# Substitutions at the interface of a nanobody designed against a Streptomyces glyoxalase

Target glyoxalase sequence: MAVLKTYARLWTDDLDQALPLLEELTGEEPHLRLAFEQVALAAVGNFLVIAGPAEERARYSHASATVVVDDLDALLATLTSAGATVTTPTTGGPTGRFLYARHADGAEIEYVEWTPELVRRIIPG

Starting nanobody sequence: QLQLVESGGGLVQAGGSMRLSCAASRNTADGYVGWHRQAPGKQRELVAKIFPDSIDYADSVKGRFTISRDNTKNTVYLQMNSLKVEDTAVYYCAAFDLDELGYYWGQGTQVTVSS

Predicted structure:
């Protein structure tokens, strides 16, 4: 089991207002962009920007990070052994399978296993 | 850009059946496709989703709705049986497109269930 990528989550009203600074800081353009319902998401460097009206994006403010792993089942076993609580059980999403877990210390994180094709597209080597 | 077109909606009596189609402009066989619905005055909700390896349904439709995929026609279906008035909504399909790394929505099709 390996962590492939870690994103710090950022929340904003307007994705296009937030992206220019992040593109400058990272030297990259967004490599993943999702728009659904009233929330838009963009991944640039190691930032995941969640944009939309405050009420809509608040659904995502409980978790501080999104962590991509190569084996979500192995990750879940490790988290459980360490005393974490699953707050959203494993389910599917557009990029792959995910869960939310709150660590024993209170940190809450989204853990994602991307599809193999998405790993190949985004994770070098 | 991936384009999705829903069809098959209309008026149906409670207890009846209806099949919705979602035609994609290119193959989505290895991707996520979901059916959503939005009733008047309500938030859009996921109804059914299909992955390469699994299918999942909202509790409110389990046992009544069936999602399926025909990759030779680039089409995903939603078979709706034992329809209830509360199933009345605009139904949308959505799919993740690996070529553009984005999630795309169809225009929606109206389903009206009368008592």
């Amino acid at each position: 089991m390996a962590v492939l990528k870690t994103y710090a989550r950022l929340w904003t009203d307007d994705l296009d207002q937030a992206l220019p600074l992040l593109e400058e800081l990272t030297g990259e353009e967004p490599h993943l962009r999702l728009a659904f319902e009233q929330v838009a998401l963009a991944a640039v460097g190691n930032f995941l920007v969640i944009a939309g009206p405050a009420e809509e994006r608040a659904r995502y403010s409980h978790a501080s990070a999104t962590v991509v792993v190569d084996d979500l089942d192995a990750l879940l076993a490790t988290l459980t052994s360490a005393g974490a609580t699953v707050t959203t059980p494993t389910t599917g999403g557009p990029t792959g399978r995910f869960l939310y877990a709150r660590h024993a210390d209170g940190a809450e994180i989204e853990y994602v296993e991307w599809t193999p094709e998405l790993v190949r597209r985004i994770i070098p080597g | 850009q991936l384009q999705l077109v829903e069809s098959g909606g209309g008026l149906v009596q409670a207890g009846g059946s209806m099949r919705l189609s979602c035609a994609a402009s290119r193959n989505t066989a290895d991707g996520y496709v979901g059916w959503h619905r939005q009733a008047p005055g309500k938030q859009r909700e996921l109804v059914a989703k299909i992955f390469p390896d699994s299918i999942d349904y909202a509790d409110s439709v389990k046992g009544r709705f069936t999602i399926s995929r025909d990759n030779t026609k680039n089409t995903v279906y939603l078979q709706m049986n034992s329809l209830k008035v509360e199933d009345t909504a605009v139904y949308y399909c959505a799919a993740f497109d690996l070529d553009e790394l984005g999630y795309y929505w169809g225009q929606g099709t109206q389903v009206t269930v009368s008592s």

The site on the target comprised the strand from Leu32 to Phe36 and the adjoining Glu37, a glycine-rich stretch from Thr90 to Phe98, and the region from Thr115 to the helical Arg121. In the starting binder, Tyr32 of CDR1 and Lys49 and Phe51 of CDR2 met the glycine-rich stretch, while CDR3 spanned target Leu34, Phe36, Pro94 and Arg121.

All structures and effects on binding described here came from computational prediction, not laboratory measurement. Each design was made from, and compared with, the best so far, termed the incumbent. Numbering is sequential along each chain, and residues belong to the binder unless assigned to the target.

## Pro52 to Arg

With Pro52 to Arg in place, the target was predicted to be engaged better than by the starting design. This CDR2 proline had made no steady contact, and arginine only grazed target Thr115 and Pro116. Elsewhere, framework His36 gained packing against target Glu37, and Arg44 a backbone hydrogen bond to target Gln38. The benefit may therefore have been indirect, perhaps from relaxing the loop. Arg52 was carried forward.

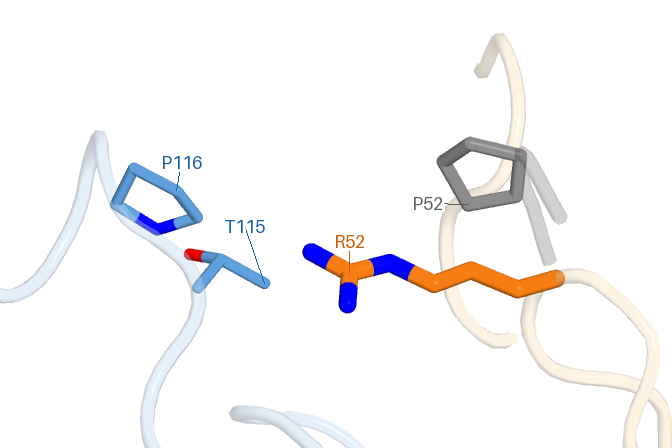
Pro52 to Arg beside target Thr115 and Pro116, with the old side chain gray, the new one orange and target residues blue. Each close-up shows one of several predicted models, with close polar atoms joined by dashes; the text follows the consensus of the predictions, so the two can differ.

## Tyr103 to Phe

Tyr103 to Phe appeared strongly detrimental to predicted binding. The CDR3 tyrosine had rested on target Ala35 and Phe36, whereas phenylalanine lay against target Leu34, Ala35 and Pro94, and binder Tyr32 lost contact with target Gly92. The hydroxyl may have helped position the ring, although no hydrogen bond accounted for so large a loss. Tyr103 was retained.

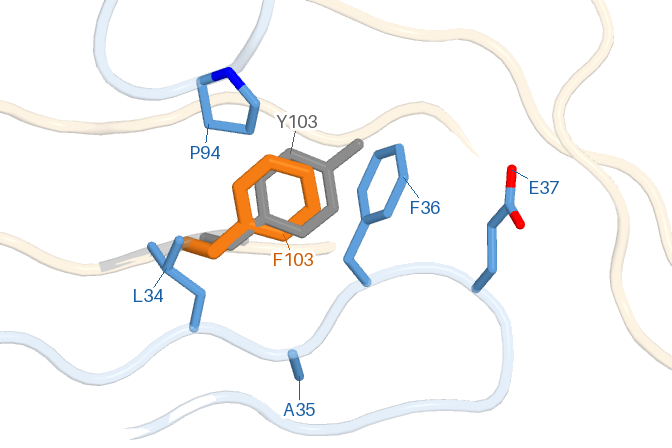
Tyr103 to Phe, with target Leu34 through Glu37 and Pro94.

## Tyr32 to Val

The computed affinity conferred by Tyr32 to Val trailed that of the incumbent by a wide margin. Tyrosine had covered target Phe36, Gly92, Gly93 and Pro94, but with valine the binder could not be placed reliably. Glycines leave the backbone exposed to a flat ring, and a short, branched side chain probably could not cover this surface. The design was discarded.

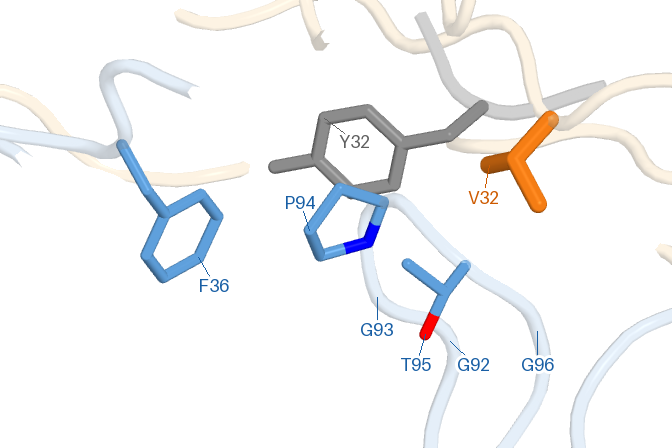
Tyr32 to Val, with target Phe36 and Gly92 through Gly96.

## Tyr32 to Phe

According to the model, Tyr32 to Phe probably boosted affinity for the target. The ring kept the same partners, suggesting that this patch did not require the hydroxyl. Phe96 gained contact with target Leu32 while His36 lost target Glu37, an exchange that did not clearly explain the improvement. This design became the incumbent.

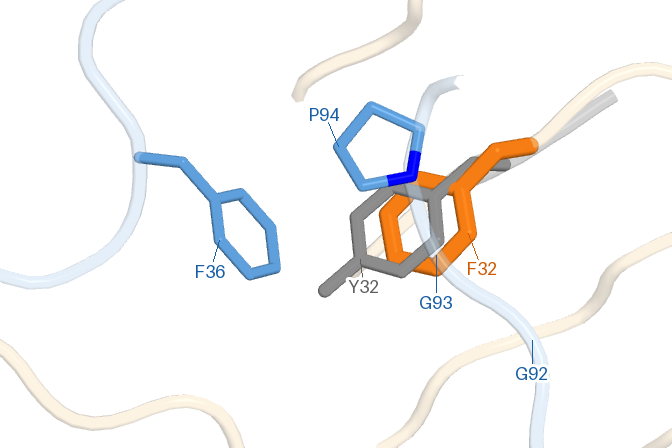
Tyr32 to Phe, with target Phe36, Gly92, Gly93 and Pro94.

## Tyr103 to Gln

With Tyr103 to Gln in place, modelled engagement was worse than for the incumbent. Ring packing on target Phe36 gave way to a hydrogen bond with the backbone of target Ala35. Phe96 also lost target Thr95, and Leu98 lost target Leu118. In this background the new bond apparently did not repay the lost packing, and tyrosine stayed.

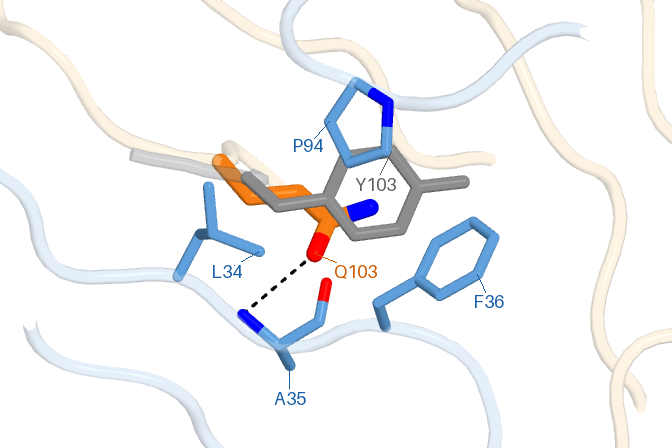
Tyr103 to Gln, with target Leu34, Ala35, Phe36 and Pro94.

## Arg52 to Val

Arg52 to Val appeared essentially inconsequential for predicted binding. Arginine had sat near the like charge of target Arg97, while valine made no lasting contact. The similar performance of such different residues suggested that the earlier gain owed more to removing proline than to adding arginine. The incumbent kept Arg52.

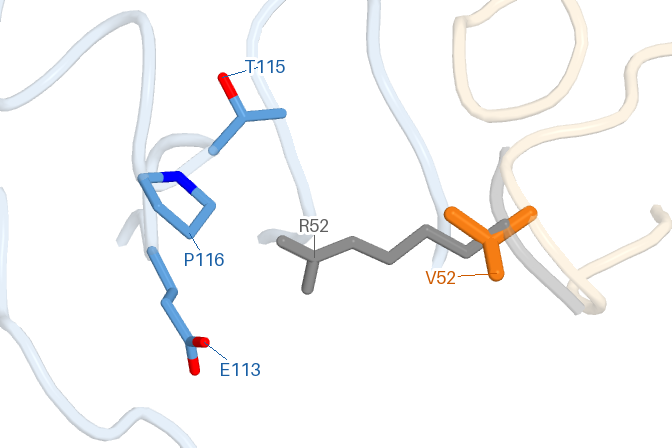
Arg52 to Val, with target Glu113, Thr115 and Pro116.

## Gly31 to Ser, Phe32 to Val, Arg52 to Lys and Tyr103 to Gln

The affinity expected from Gly31 to Ser, Phe32 to Val, Arg52 to Lys and Tyr103 to Gln fell far below the incumbent's. No dependable complex emerged. Gly31 had made no steady contact and lysine preserved the charge at 52, but two rings that met target Phe36 were removed. Valine at 32 was a plausible cause, given its effect alone, though its share was not isolated. None was retained.

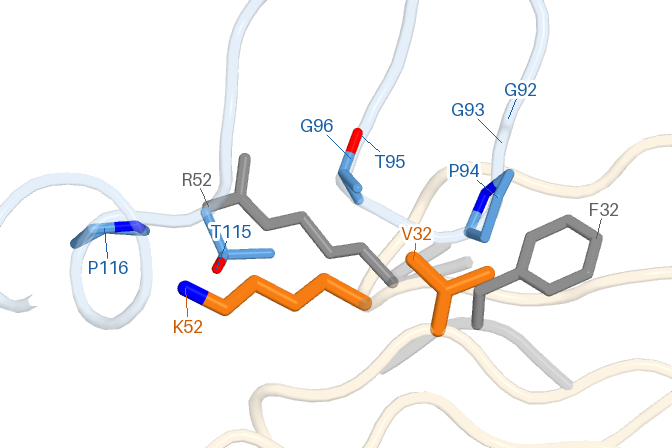
Phe32 to Val and Arg52 to Lys, with target Gly92 through Gly96, Thr115 and Pro116.

## Phe32 to Val, Phe51 to Asn, Ser54 to Gln and Leu98 to Lys

Per the model, combining Phe32 to Val, Phe51 to Asn, Ser54 to Gln and Leu98 to Lys probably lowered affinity severely. The binding mode became uncertain, and the design was dropped. Phe51 had lain against target Gly92, Gly96, Arg97 and Thr115, and Leu98 against target Glu117 and Leu118, whereas Ser54 had made only glancing contact. Removing two rings from the glycine-rich stretch may have contributed.

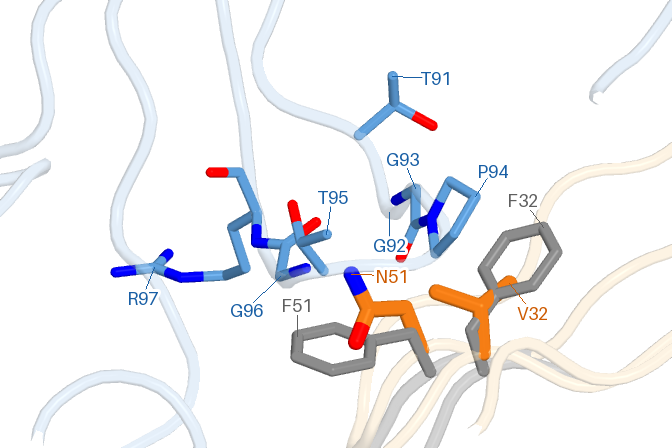
Phe51 to Asn and Phe32 to Val, laid onto the earlier design's pose, with target Thr91 through Arg97.

## Phe32 to Ile, Phe51 to Thr, Asp56 to Lys and Leu98 to Trp

With Phe32 to Ile, Phe51 to Thr, Asp56 to Lys and Leu98 to Trp in place, predicted engagement was far worse than for the incumbent, which stood. The model found no convincing placement. The same two rings gave way to branched side chains, the aspartate that hydrogen-bonded to target Thr91 was lost, and position 98 gained bulk. These effects could not be separated.

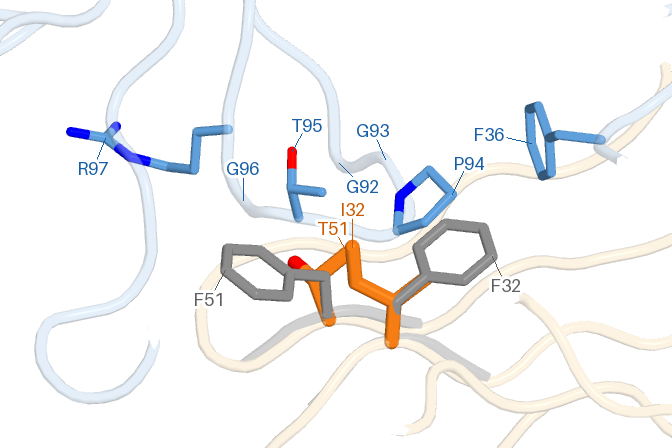
Phe32 to Ile and Phe51 to Thr, laid onto the earlier design's pose, with target Phe36 and Gly92 through Arg97.

## Asp56 to Tyr

Asp56 to Tyr appeared highly detrimental to modelled binding. The CDR2 aspartate had hydrogen-bonded to target Thr91, which tyrosine merely brushed. New contacts from His36, Leu46 and Leu101 to target Phe36, Glu37 and Leu118, respectively, did not compensate. A compact carboxylate presumably suited the threonine better than a long aromatic side chain, and Asp56 was kept.

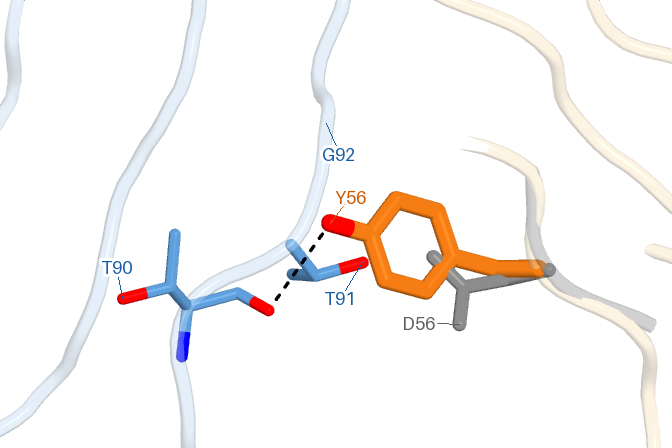
Asp56 to Tyr, with target Thr90, Thr91 and Gly92.

## Ser54 to Leu

The predicted affinity conferred by Ser54 to Leu exceeded that of the incumbent. Serine had scarcely reached target Thr91 and Gly92, whereas leucine packed against target Thr91 and Arg97. The larger CDR2 side chain probably exploited the threonine methyl group and the aliphatic stem of arginine. Although Phe96 lost contact with target Leu32 and Thr95, Leu54 was carried forward with Phe32 and Arg52.

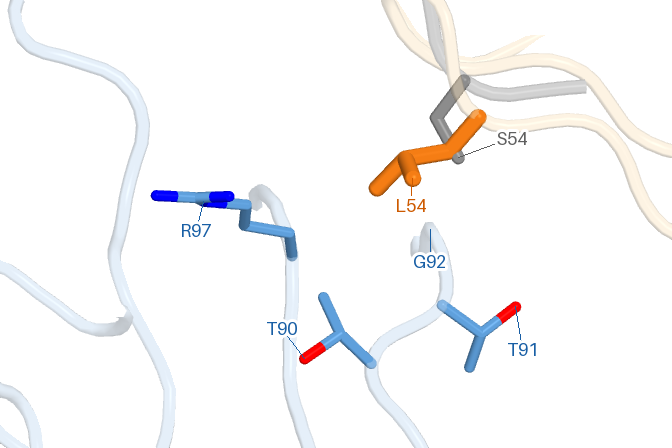
Ser54 to Leu, with target Thr90, Thr91, Gly92 and Arg97.

## Arg52 to Ser, Leu54 to Pro, Asp56 to Arg and Leu98 to Glu

In the model, Arg52 to Ser, Leu54 to Pro, Asp56 to Arg and Leu98 to Glu together probably lowered affinity sharply. No reliable complex was obtained, and the design was rejected. It removed the Leu54 and Asp56 side chains that met target Thr91, along with a salt bridge that Arg52 now made to target Glu113. Glu98 may also have been repelled by target Glu117, but no single cause was established.

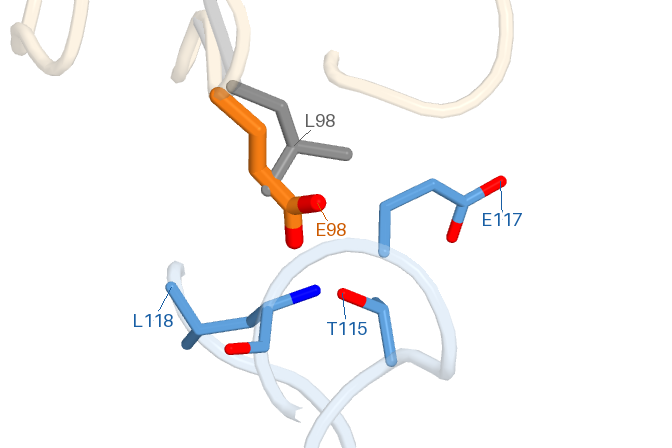
Leu98 to Glu, laid onto the earlier design's pose, with target Thr115, Glu117 and Leu118.

## Tyr103 to Glu

With Tyr103 to Glu in place, the target was expected to be engaged less well than by the incumbent. Packing on target Phe36 dwindled to marginal contact with it and its neighbor Ala35, and Leu98 lost target Glu117. A carboxylate near target Glu37 may have added repulsion to the cost of losing the ring. The incumbent was unchanged.

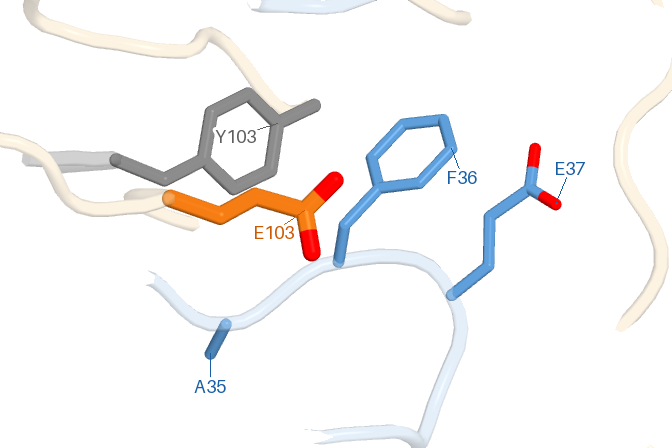
Tyr103 to Glu, with target Ala35, Phe36 and Glu37.

## Phe32 to Arg

Phe32 to Arg appeared severely detrimental to computed binding and was not kept. Without the ring over target Phe36 and Gly92 through Pro94, the binder had no well-defined position. A flexible, charged side chain was probably a poor match for this largely nonpolar patch.

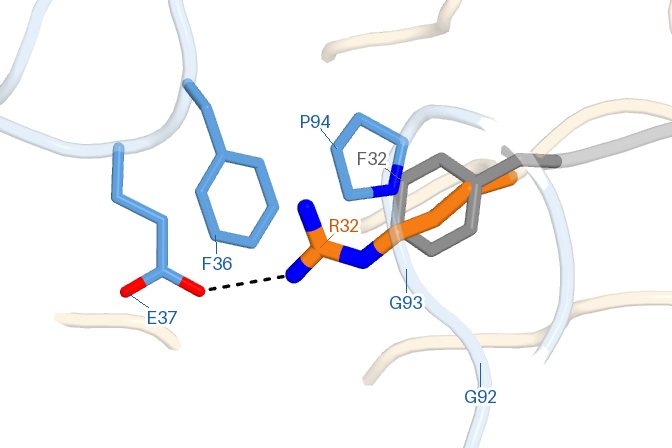
Phe32 to Arg, with target Phe36, Glu37 and Gly92 through Pro94.

## Phe96 to Arg

The modelled affinity conferred by Phe96 to Arg lagged far behind the incumbent's. This CDR3 phenylalanine had bridged target Leu34 and Pro94, and the variant yielded no trustworthy complex. Burying a charge between those hydrophobic residues was likely costly. Phe96 remained.

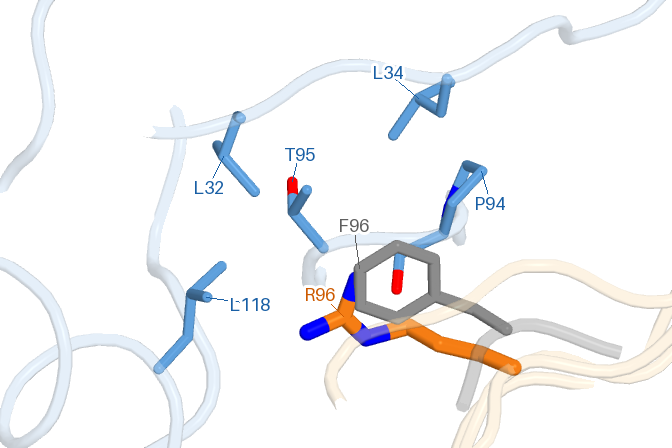
Phe96 to Arg, laid onto the earlier design's pose, with target Leu32, Leu34, Pro94, Thr95 and Leu118.

## Phe32 to Tyr, Arg52 to His, Gly102 to Ile and Tyr103 to Gln

Per the model, Phe32 to Tyr, Arg52 to His, Gly102 to Ile and Tyr103 to Gln together probably raised affinity. Tyr32 preserved the ring contacts. His52 had no steady partner, giving up both the salt bridge to target Glu113 and the like-charge approach to target Arg97. Ile102 lightly touched target Ala35, where glycine had made no stable contact.

Gln103 kept the packing on target Phe36, added a backbone-to-backbone hydrogen bond with target Ala35, and both lay against target Glu37 and bonded to its backbone. His36 also hydrogen-bonded to that glutamate, while Phe96 and Leu98 reached target Phe36 and Thr115. Contacts from Arg44, Phe51 and Leu98 to target Gln38, Arg97 and Glu117, respectively, were lost.

Since Tyr32 and Gln103 had each been less favored in single comparisons, context seemed to matter. Ile102 may have settled CDR3 against the target strand, but no substitution could be credited alone. All four were carried forward.

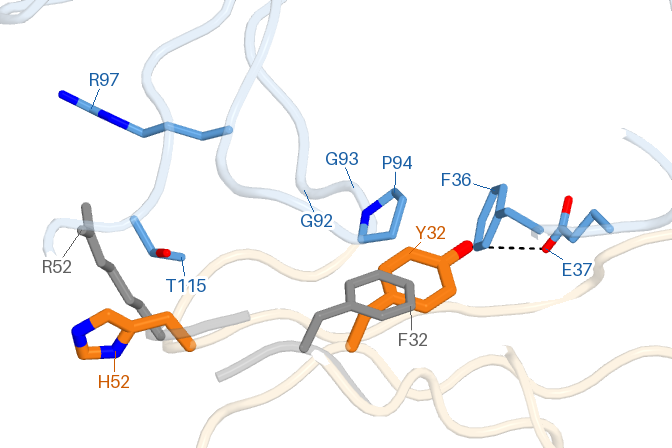
Phe32 to Tyr and Arg52 to His, with target Phe36, Glu37, Gly92 through Pro94, Arg97 and Thr115.

## Gln103 to Phe

With Gln103 to Phe in place, predicted engagement was worse than for the incumbent. Phenylalanine rested on target Ala35 and Pro94 but lacked glutamine's hydrogen bonds. His36, Phe96 and Leu101 lost contacts with target Glu37, Phe36 and Leu34, respectively. Gains elsewhere, including backbone bonds from Arg44 to target Gln38 and Asp99 to target Arg121, apparently did not offset these losses along the strand. Gln103 was retained.

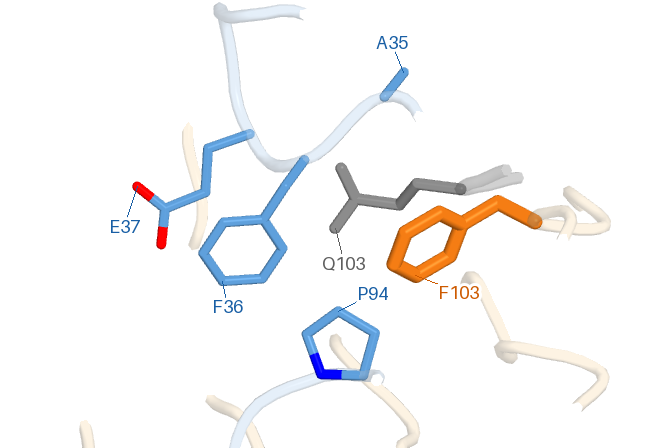
Gln103 to Phe, with target Ala35, Phe36, Glu37 and Pro94.

## The resulting design and the target's preferences

The best design combined Pro52 to His, Ser54 to Leu, Gly102 to Ile and Tyr103 to Gln. It was predicted to bind far better than the starting nanobody, with a confidently modelled interface.

Final nanobody sequence: QLQLVESGGGLVQAGGSMRLSCAASRNTADGYVGWHRQAPGKQRELVAKIFHDLIDYADSVKGRFTISRDNTKNTVYLQMNSLKVEDTAVYYCAAFDLDELIQYWGQGTQVTVSS

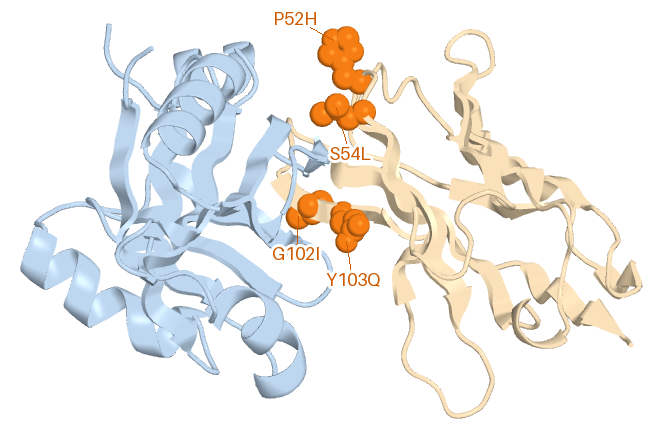
The whole final complex, with the target pale blue, the binder pale orange and side chains differing from the start as orange spheres.

The predictions favored an aromatic ring, Phe or Tyr, at position 32 over target Gly92 through Pro94, and a hydrophobic ring at 96 against target Leu34, Phe36 and Pro94. Around target Thr91, they favored the short hydrogen-bond acceptor Asp56 and the nonpolar Leu54, while position 52 accommodated varied residues. At 103, uncharged side chains with a polar group fared best: tyrosine originally, and glutamine in the final combination, where it bonded along target Ala35 through Glu37. Lys49, Phe51, Leu98, Leu101, framework His36 and Trp105, and a salt bridge from Asp99 to target Arg121 completed the interface, although none was varied alone.

The predictions argued against valine or arginine at 32, proline at 52, tyrosine at 56, arginine at 96, and phenylalanine or glutamate at 103. Overall, they favored flat rings over the target's glycine-rich stretch, flanked by hydrogen bonds to its Thr91 and to the backbone around its Phe36.